# Reading a minibinder interface, mutation by mutation

A tryptophan on a strand, with methionine and histidine nearby and charged loops around it, marks this site on ribosomal-protein-alanine N-acetyltransferase from Chloroflexota. All structures and binding effects here come from computation, not experiment.

Target: MALPLISPMVPDDLDAVMRLERQCFREPWSRRMYLSDLTNNELATYLVVRPGEGSVEGALPPILAYGGFWLMVDEAHIATIASHPDWRGCGLGLWLMLALLDRAMARGATVSTLEVRAGNRSARLLYEKLGYQVAGVRYRYYRDGEDGLILTTPPLDGPAMRERMTMVRAAVVEKLMRRFVIASST

Starting 70-residue binder: MTRRERLERLLRIVERALGEVEASWEIAREDYGDVDERDERSMPRAHRWLFRDRRYLERIRSGVRRLLAE

Predicted starting complex, target first:
Amino acid sequence: MALPLISPMVPDDLDAVMRLERQCFREPWSRRMYLSDLTNNELATYLVVRPGEGSVEGALPPILAYGGFWLMVDEAHIATIASHPDWRGCGLGLWLMLALLDRAMARGATVSTLEVRAGNRSARLLYEKLGYQVAGVRYRYYRDGEDGLILTTPPLDGPAMRERMTMVRAAVVEKLMRRFVIASST
Amino acid sequence: MTRRERLERLLRIVERALGEVEASWEIAREDYGDVDERDERSMPRAHRWLFRDRRYLERIRSGVRRLLAE
């Protein structure tokens, strides 16, 4: 197996995306929401993580993770991010976030912001690795009464953020190599 | 670019962003029903963050329009 491939989401991906969306979120987006963003929304960028070249057919799901952002002036708002439930914890979410932030910076983003359930510890730990910090709390924000956190990065082009992303990228690539390349040969 | 030209460009960017927010809300209204654009908590997850961004963008638009009128 090779490292997972990250590429733009296209409408042909939506069958697989919608299956994951319904597994990953209590309030899934509709297919129309994704299709509209893919075809009509110049602010939006969506990526998918796919099995790498040379993967055994049927050994991996067709999409391992997906996510996207809207570029709001100079702010990349992470609109959604999800990993396949059976493949969490191996670095795919972090790998995808790095790619999203790279794309956002290339388009002129200087900061990234997102919202997360206060009780979603695994997601919060992922974002903290990338330098997101709590910028606000919205009490009982979600329909089930859970608080929402607003997280924001420091300036993406600052020296502290560049160093952080370099270190995180090296660590996540090593982790993915062990999971998808080295492990597959044993 | 002049100060006026920079403000006009920012205004176009903000107005385009507001247009995309409004388009996304129209889809939400059609797909989920019972969405009150004045009540952040009535929004499905995918659209709740847009509620706050809409208000932020509206404030920028108002400020830029004021500066252009001076």

Mutations always belong to the binder. Each trial is compared with the reference, the best design so far.

## Trial 1: E30Y

Q: Would E30Y be expected to loosen the binder's grip?

A: Yes, its predicted grip loosens. E30, in helix 1, forms a salt bridge with target R32. Neutral tyrosine cannot replace that charge pairing, a likely cause, though the variant's pose is uncertain. The reference stays.

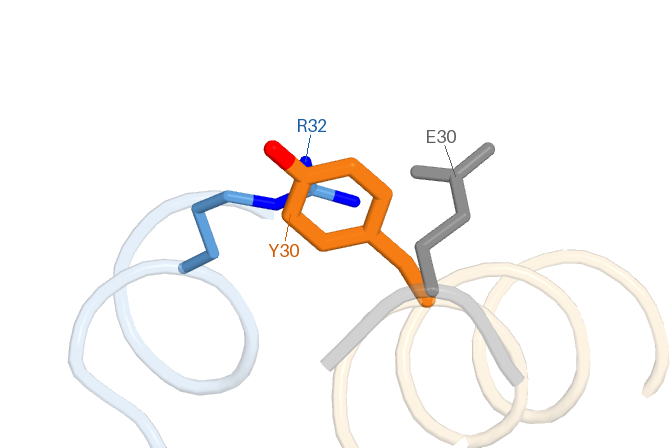
E30Y, overlaid on the reference pose near target R32, with the old side chain gray, the new orange and target residues blue. Each close-up shows one of several predicted models, with close polar atoms joined by dashes; only those that persist from model to model count as bonds in the text.

## Trial 2: Y32F

Q: Is predicted binding preserved, improved or reduced following Y32F?

A: Preserved. In helix 1, Y32 hydrogen-bonds to the backbone of target P28 and S30, while phenylalanine only grazes P28. The hydroxyl seems dispensable. The reference stays.

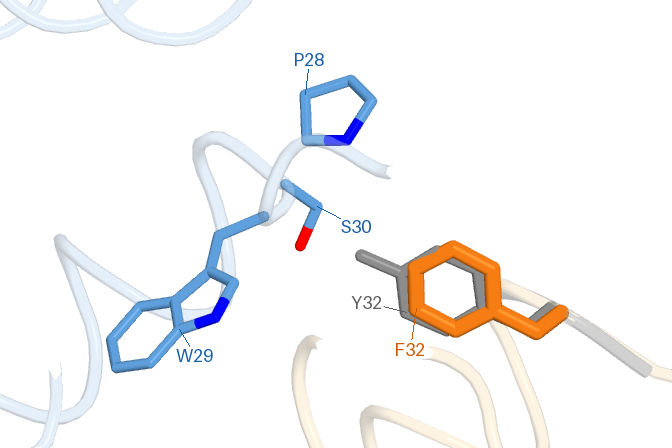
Y32F beside target P28, W29 and S30.

## Trial 3: E40K

Q: How does E40K affect the modelled bound state?

A: It is essentially unaltered. Both side chains rest against target Y141 from the binder's loop, suggesting that this contact is indifferent to charge. The mutation is not kept.

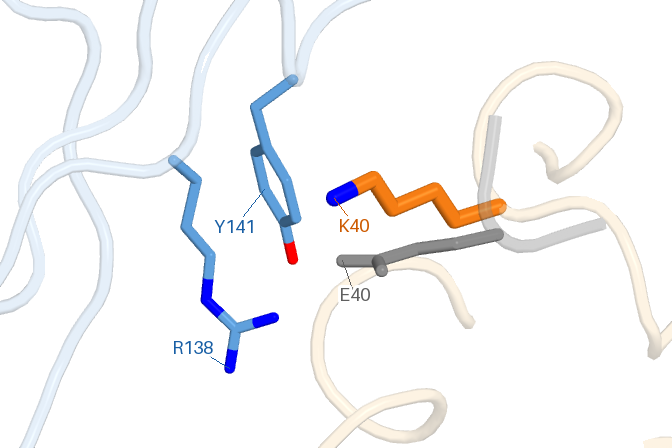
E40K near target R138 and Y141.

## Trial 4: L50I

Q: What is predicted for complex formation with L50I?

A: Little change. L50, in helix 2, packs against target W70. Isoleucine is similarly hydrophobic, but its pose is too uncertain to show whether that contact survives. Leucine stays.

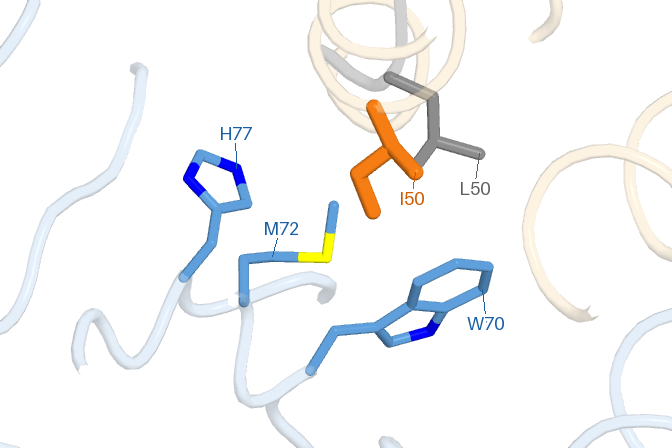
L50I near target W70, M72 and H77.

## Trial 5: R48L

Q: What does R48L do to computed binding?

A: Nothing notable. Leucine keeps this helix 2 position's packing against target Y141 and Y142 and its backbone hydrogen bond to Y141. Losing both a salt bridge to target E27 and repulsion from target R143 may even out. Arginine stays.

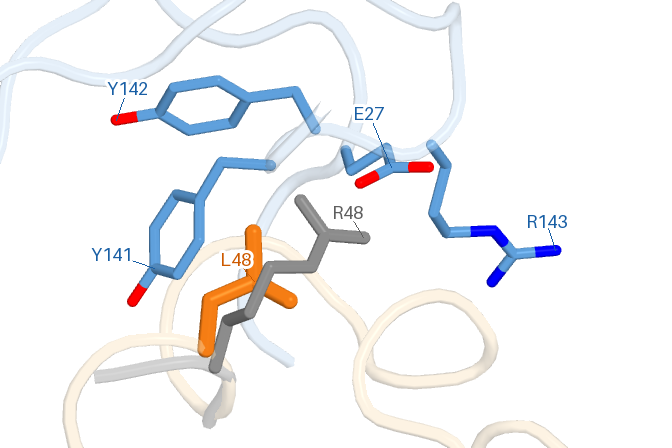
R48L among target E27, Y141, Y142 and R143.

## Trial 6: D31A

Q: Would the D31A variant lose grip in the model?

A: Yes, its predicted grip loosens. D31, in helix 1, hydrogen-bonds to target S30 and pairs with target R32. Alanine's methyl can do neither, which probably explains the loss, although no reliable pose emerges. The reference stays.

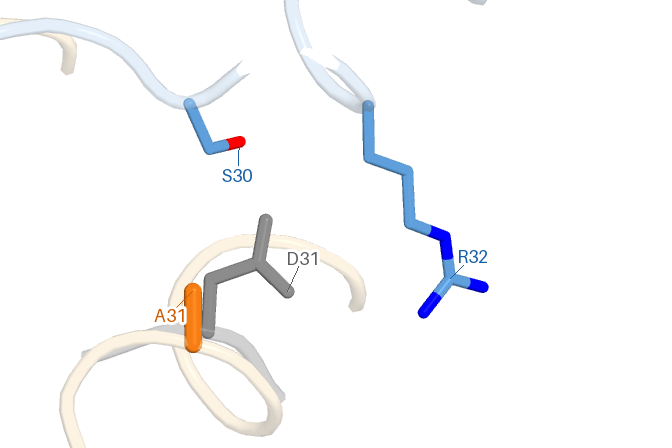
D31A beside target S30 and R32.

## Trial 7: R45Q

Q: Does R45Q preserve, improve or reduce predicted binding?

A: It preserves it. R45, in helix 2, forms a salt bridge with target E21 and lies against target F25 and W29. Glutamine gives these up but packs against target E27 and Y142, perhaps compensating. Arginine stays.

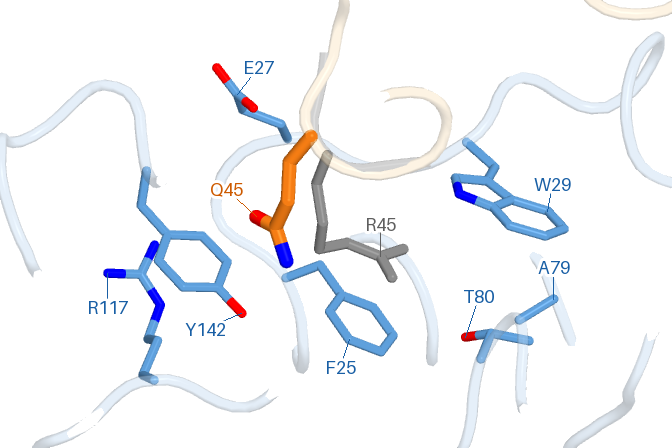
R45Q near target F25, E27, W29 and Y142.

## Trial 8: M43P

Q: What impact does M43P have on the computed bound state?

A: Hardly any. Either loop residue only brushes target R143, so there is probably little to lose. The reference stays.

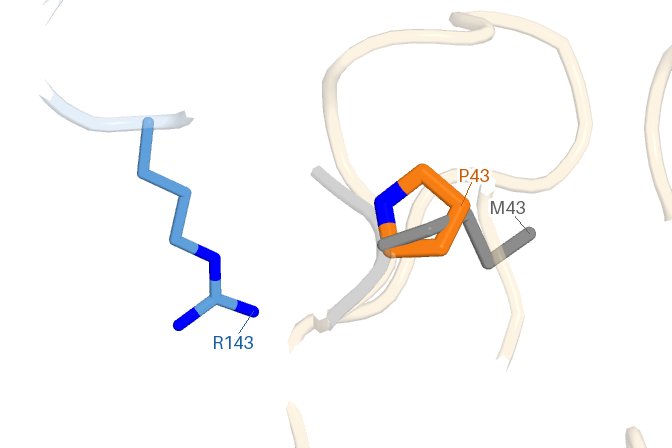
M43P beside target R143.

## Trial 9: E20Y

Q: How is complex formation predicted to respond to E20Y?

A: It is strongly favoured. E20, in helix 1, touches target N41, L43 and W70. Tyrosine keeps these contacts and adds target E42. A broad, uncharged ring plausibly suits this partly hydrophobic patch better than a carboxylate. This becomes the reference.

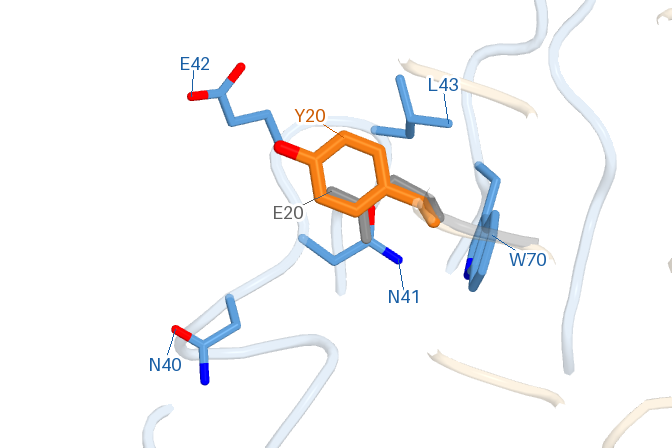
E20Y among target N40, N41, E42, L43 and W70.

## Trial 10: Y20M, E40D, R45M

Q: What do Y20M, E40D and R45M together do to predicted binding?

A: They weaken it greatly. The changes remove the ring at position 20, shorten the loop acid now paired with target R138, and remove the charge facing target E21. With no dependable pose and three simultaneous mutations, the cause is unresolved. None is kept.

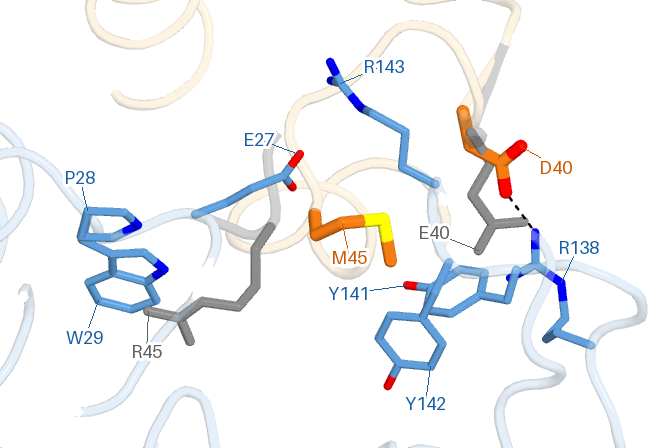
R45M and E40D near target E27, W29, R138 and Y141.

## Trial 11: I13A, R41L, R52Y

Q: Would I13A, R41L and R52Y together cost the binder grip?

A: No, its predicted grip tightens greatly. In helix 1, A13 gives up isoleucine's contact with target V73, which binder L10 now touches. In the loop, L41 packs against target R140 without arginine's like charge. In helix 2, Y52 trades salt bridges to target E75 and E115 for packing against target R138 and Y141.

Less repulsion from the target's arginines may help, but this trial cannot divide the credit. All three enter the reference.

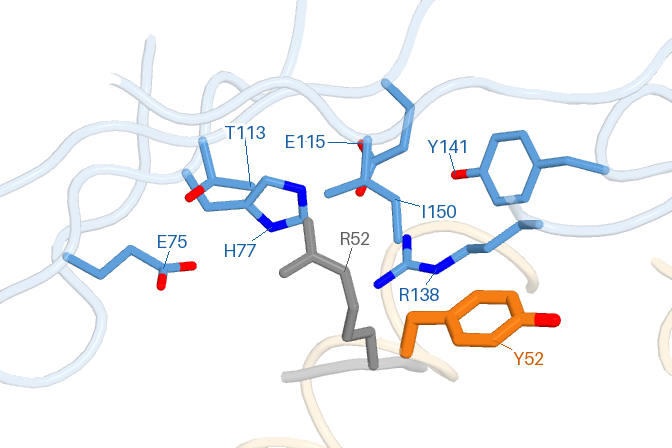
R52Y near target E75, E115, R138 and Y141.

## Trial 12: L41R

Q: Is modelled binding preserved, improved or reduced following L41R?

A: Sharply reduced. The restored arginine makes a backbone hydrogen bond to target R143 but loses leucine's packing against target R140. Binder L10 and V21 also lose contacts. This reversal isolates L41 as important here, possibly because a neutral side chain sits more easily against arginine. Leucine stays.

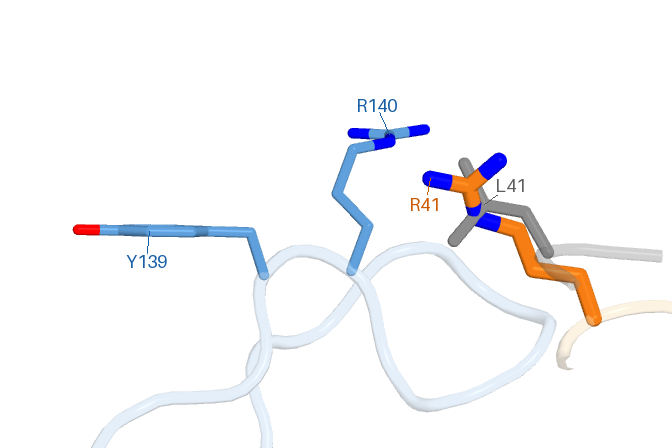
L41R beside target Y139 and R140.

## Trial 13: R45A

Q: How does R45A affect the predicted bound state?

A: It is greatly destabilised. Alanine touches target Y142 and bonds to target E27 through its backbone, but loses the contacts with target E21, F25, W29 and T80. Since glutamine is tolerated in the starting design, reach and polarity may matter more than charge. The reference stays.

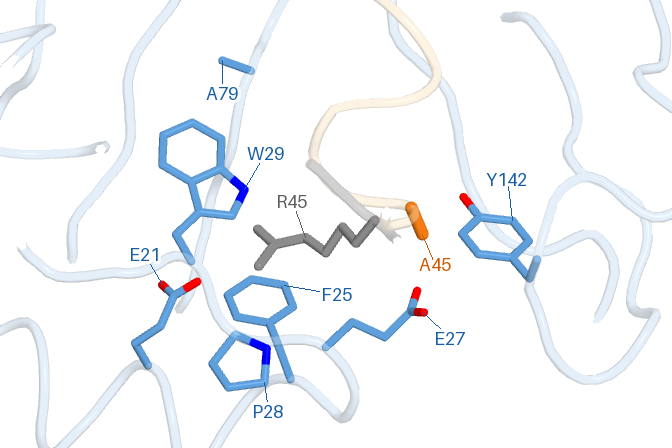
R45A near target E21, F25, E27, W29 and Y142.

## Trial 14: S24A

Q: What outcome is predicted for complex formation with S24A?

A: It is about unaffected. Both small residues pack against target W70 from helix 1, so the hydroxyl appears unnecessary. Serine stays.

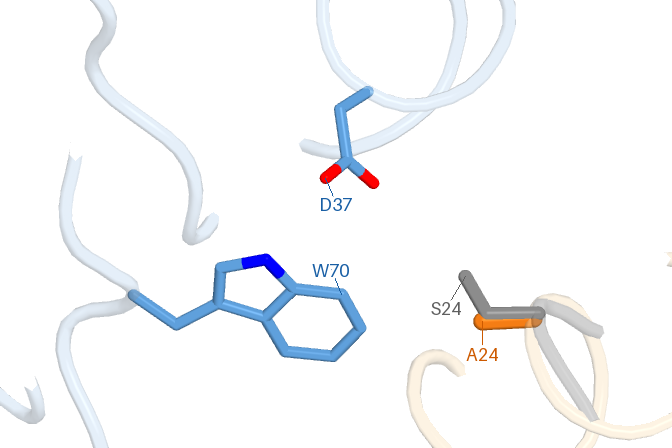
S24A beside target D37 and W70.

## Trial 15: Y32D, R45V, D53V

Q: What do Y32D, R45V and D53V do to computed binding?

A: They weaken it severely. Aspartate replaces the ring against target M33, while valines replace the long arginine reaching target E21 and the helix 2 aspartate bonded to target H77. Valine also suits helices poorly. The pose is unreliable, and no single mutation can be blamed. The reference stays.

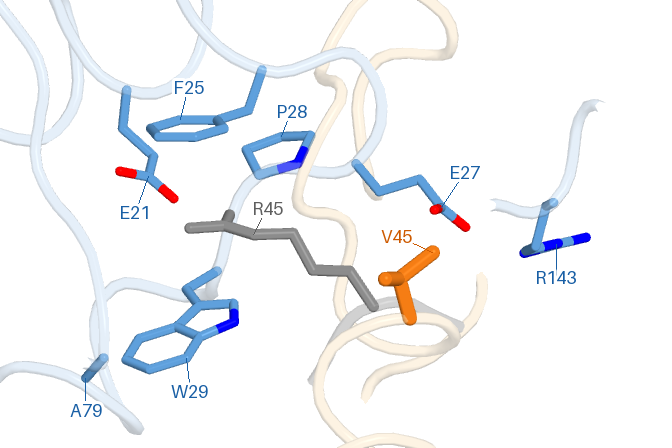
R45V, overlaid on the reference pose near target E21, F25, E27 and W29.

## Trial 16: D53Q

Q: Would D53Q be expected to loosen the grip?

A: No, the predicted grip tightens. Glutamine retains aspartate's packing against target M72 and hydrogen bond to target H77, and also packs against that histidine. A longer, neutral side chain may fit better near the acidic target E75. This becomes the reference.

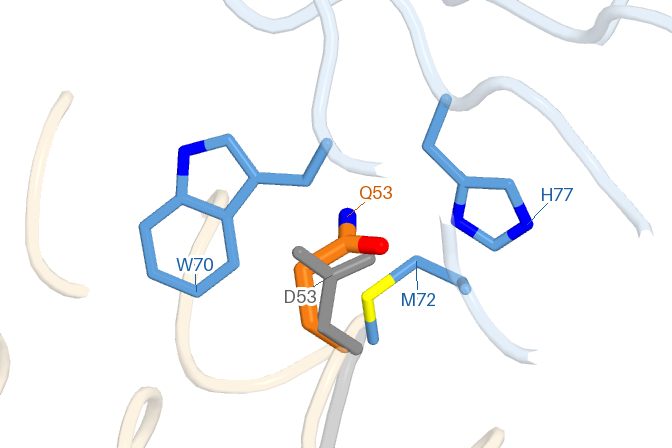
D53Q near target W70, M72 and H77.

## Trial 17: A46N

Q: Does A46N preserve, improve or reduce predicted binding?

A: It preserves it. A46, in helix 2, touches target W29 and M33. Asparagine keeps only W29, so the larger polar group brings no evident benefit. Alanine stays.

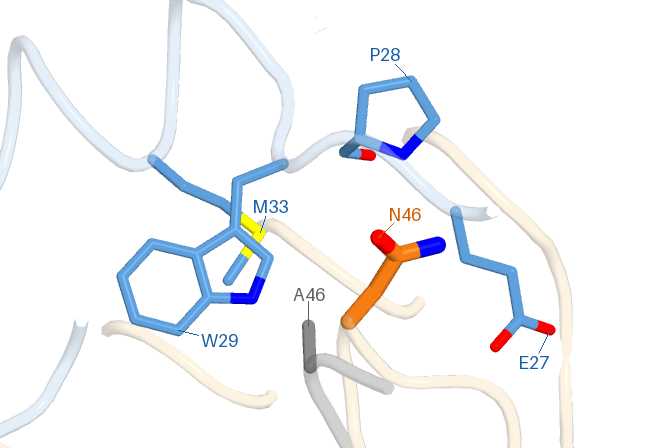
A46N near target W29 and M33.

## What this target wants

The best design comes from trial 16 and carries I13A, E20Y, R41L, R52Y and D53Q. Its interface is confidently modelled, and its predicted binding is far better than the starting design's.

Final binder: MTRRERLERLLRAVERALGYVEASWEIAREDYGDVDERDELSMPRAHRWLFYQRRYLERIRSGVRRLLAE

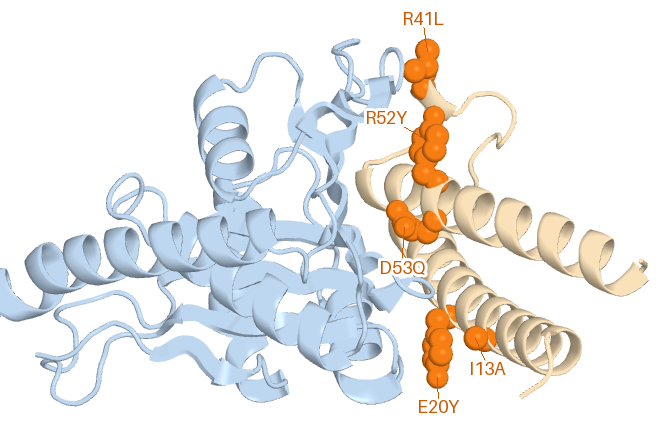
The final complex, with the target pale blue, the binder pale orange and side chains changed from the start as orange spheres.

In helix 1, the predictions favour tyrosine at position 20 against target N40 through L43, and acids at 30 and 31 facing target R32. In the loop, they favour leucine at 41 against target R140. In helix 2, they favour a long polar side chain at 45 and glutamine at 53 beside target M72 and H77.

Binder V21, S24, W49 and L50 surround target W70, with W49 also reaching target W29, H77 and A79, although V21 and W49 are untested. Y52 packs against target R138 and Y141, but its separate contribution is unknown.

Positions 24, 32, 40, 43, 46 and 48 each tolerate a single substitution without predicted gain. The predictions argue against removing either acid facing target R32, returning arginine to 41, or cutting 45 back to alanine.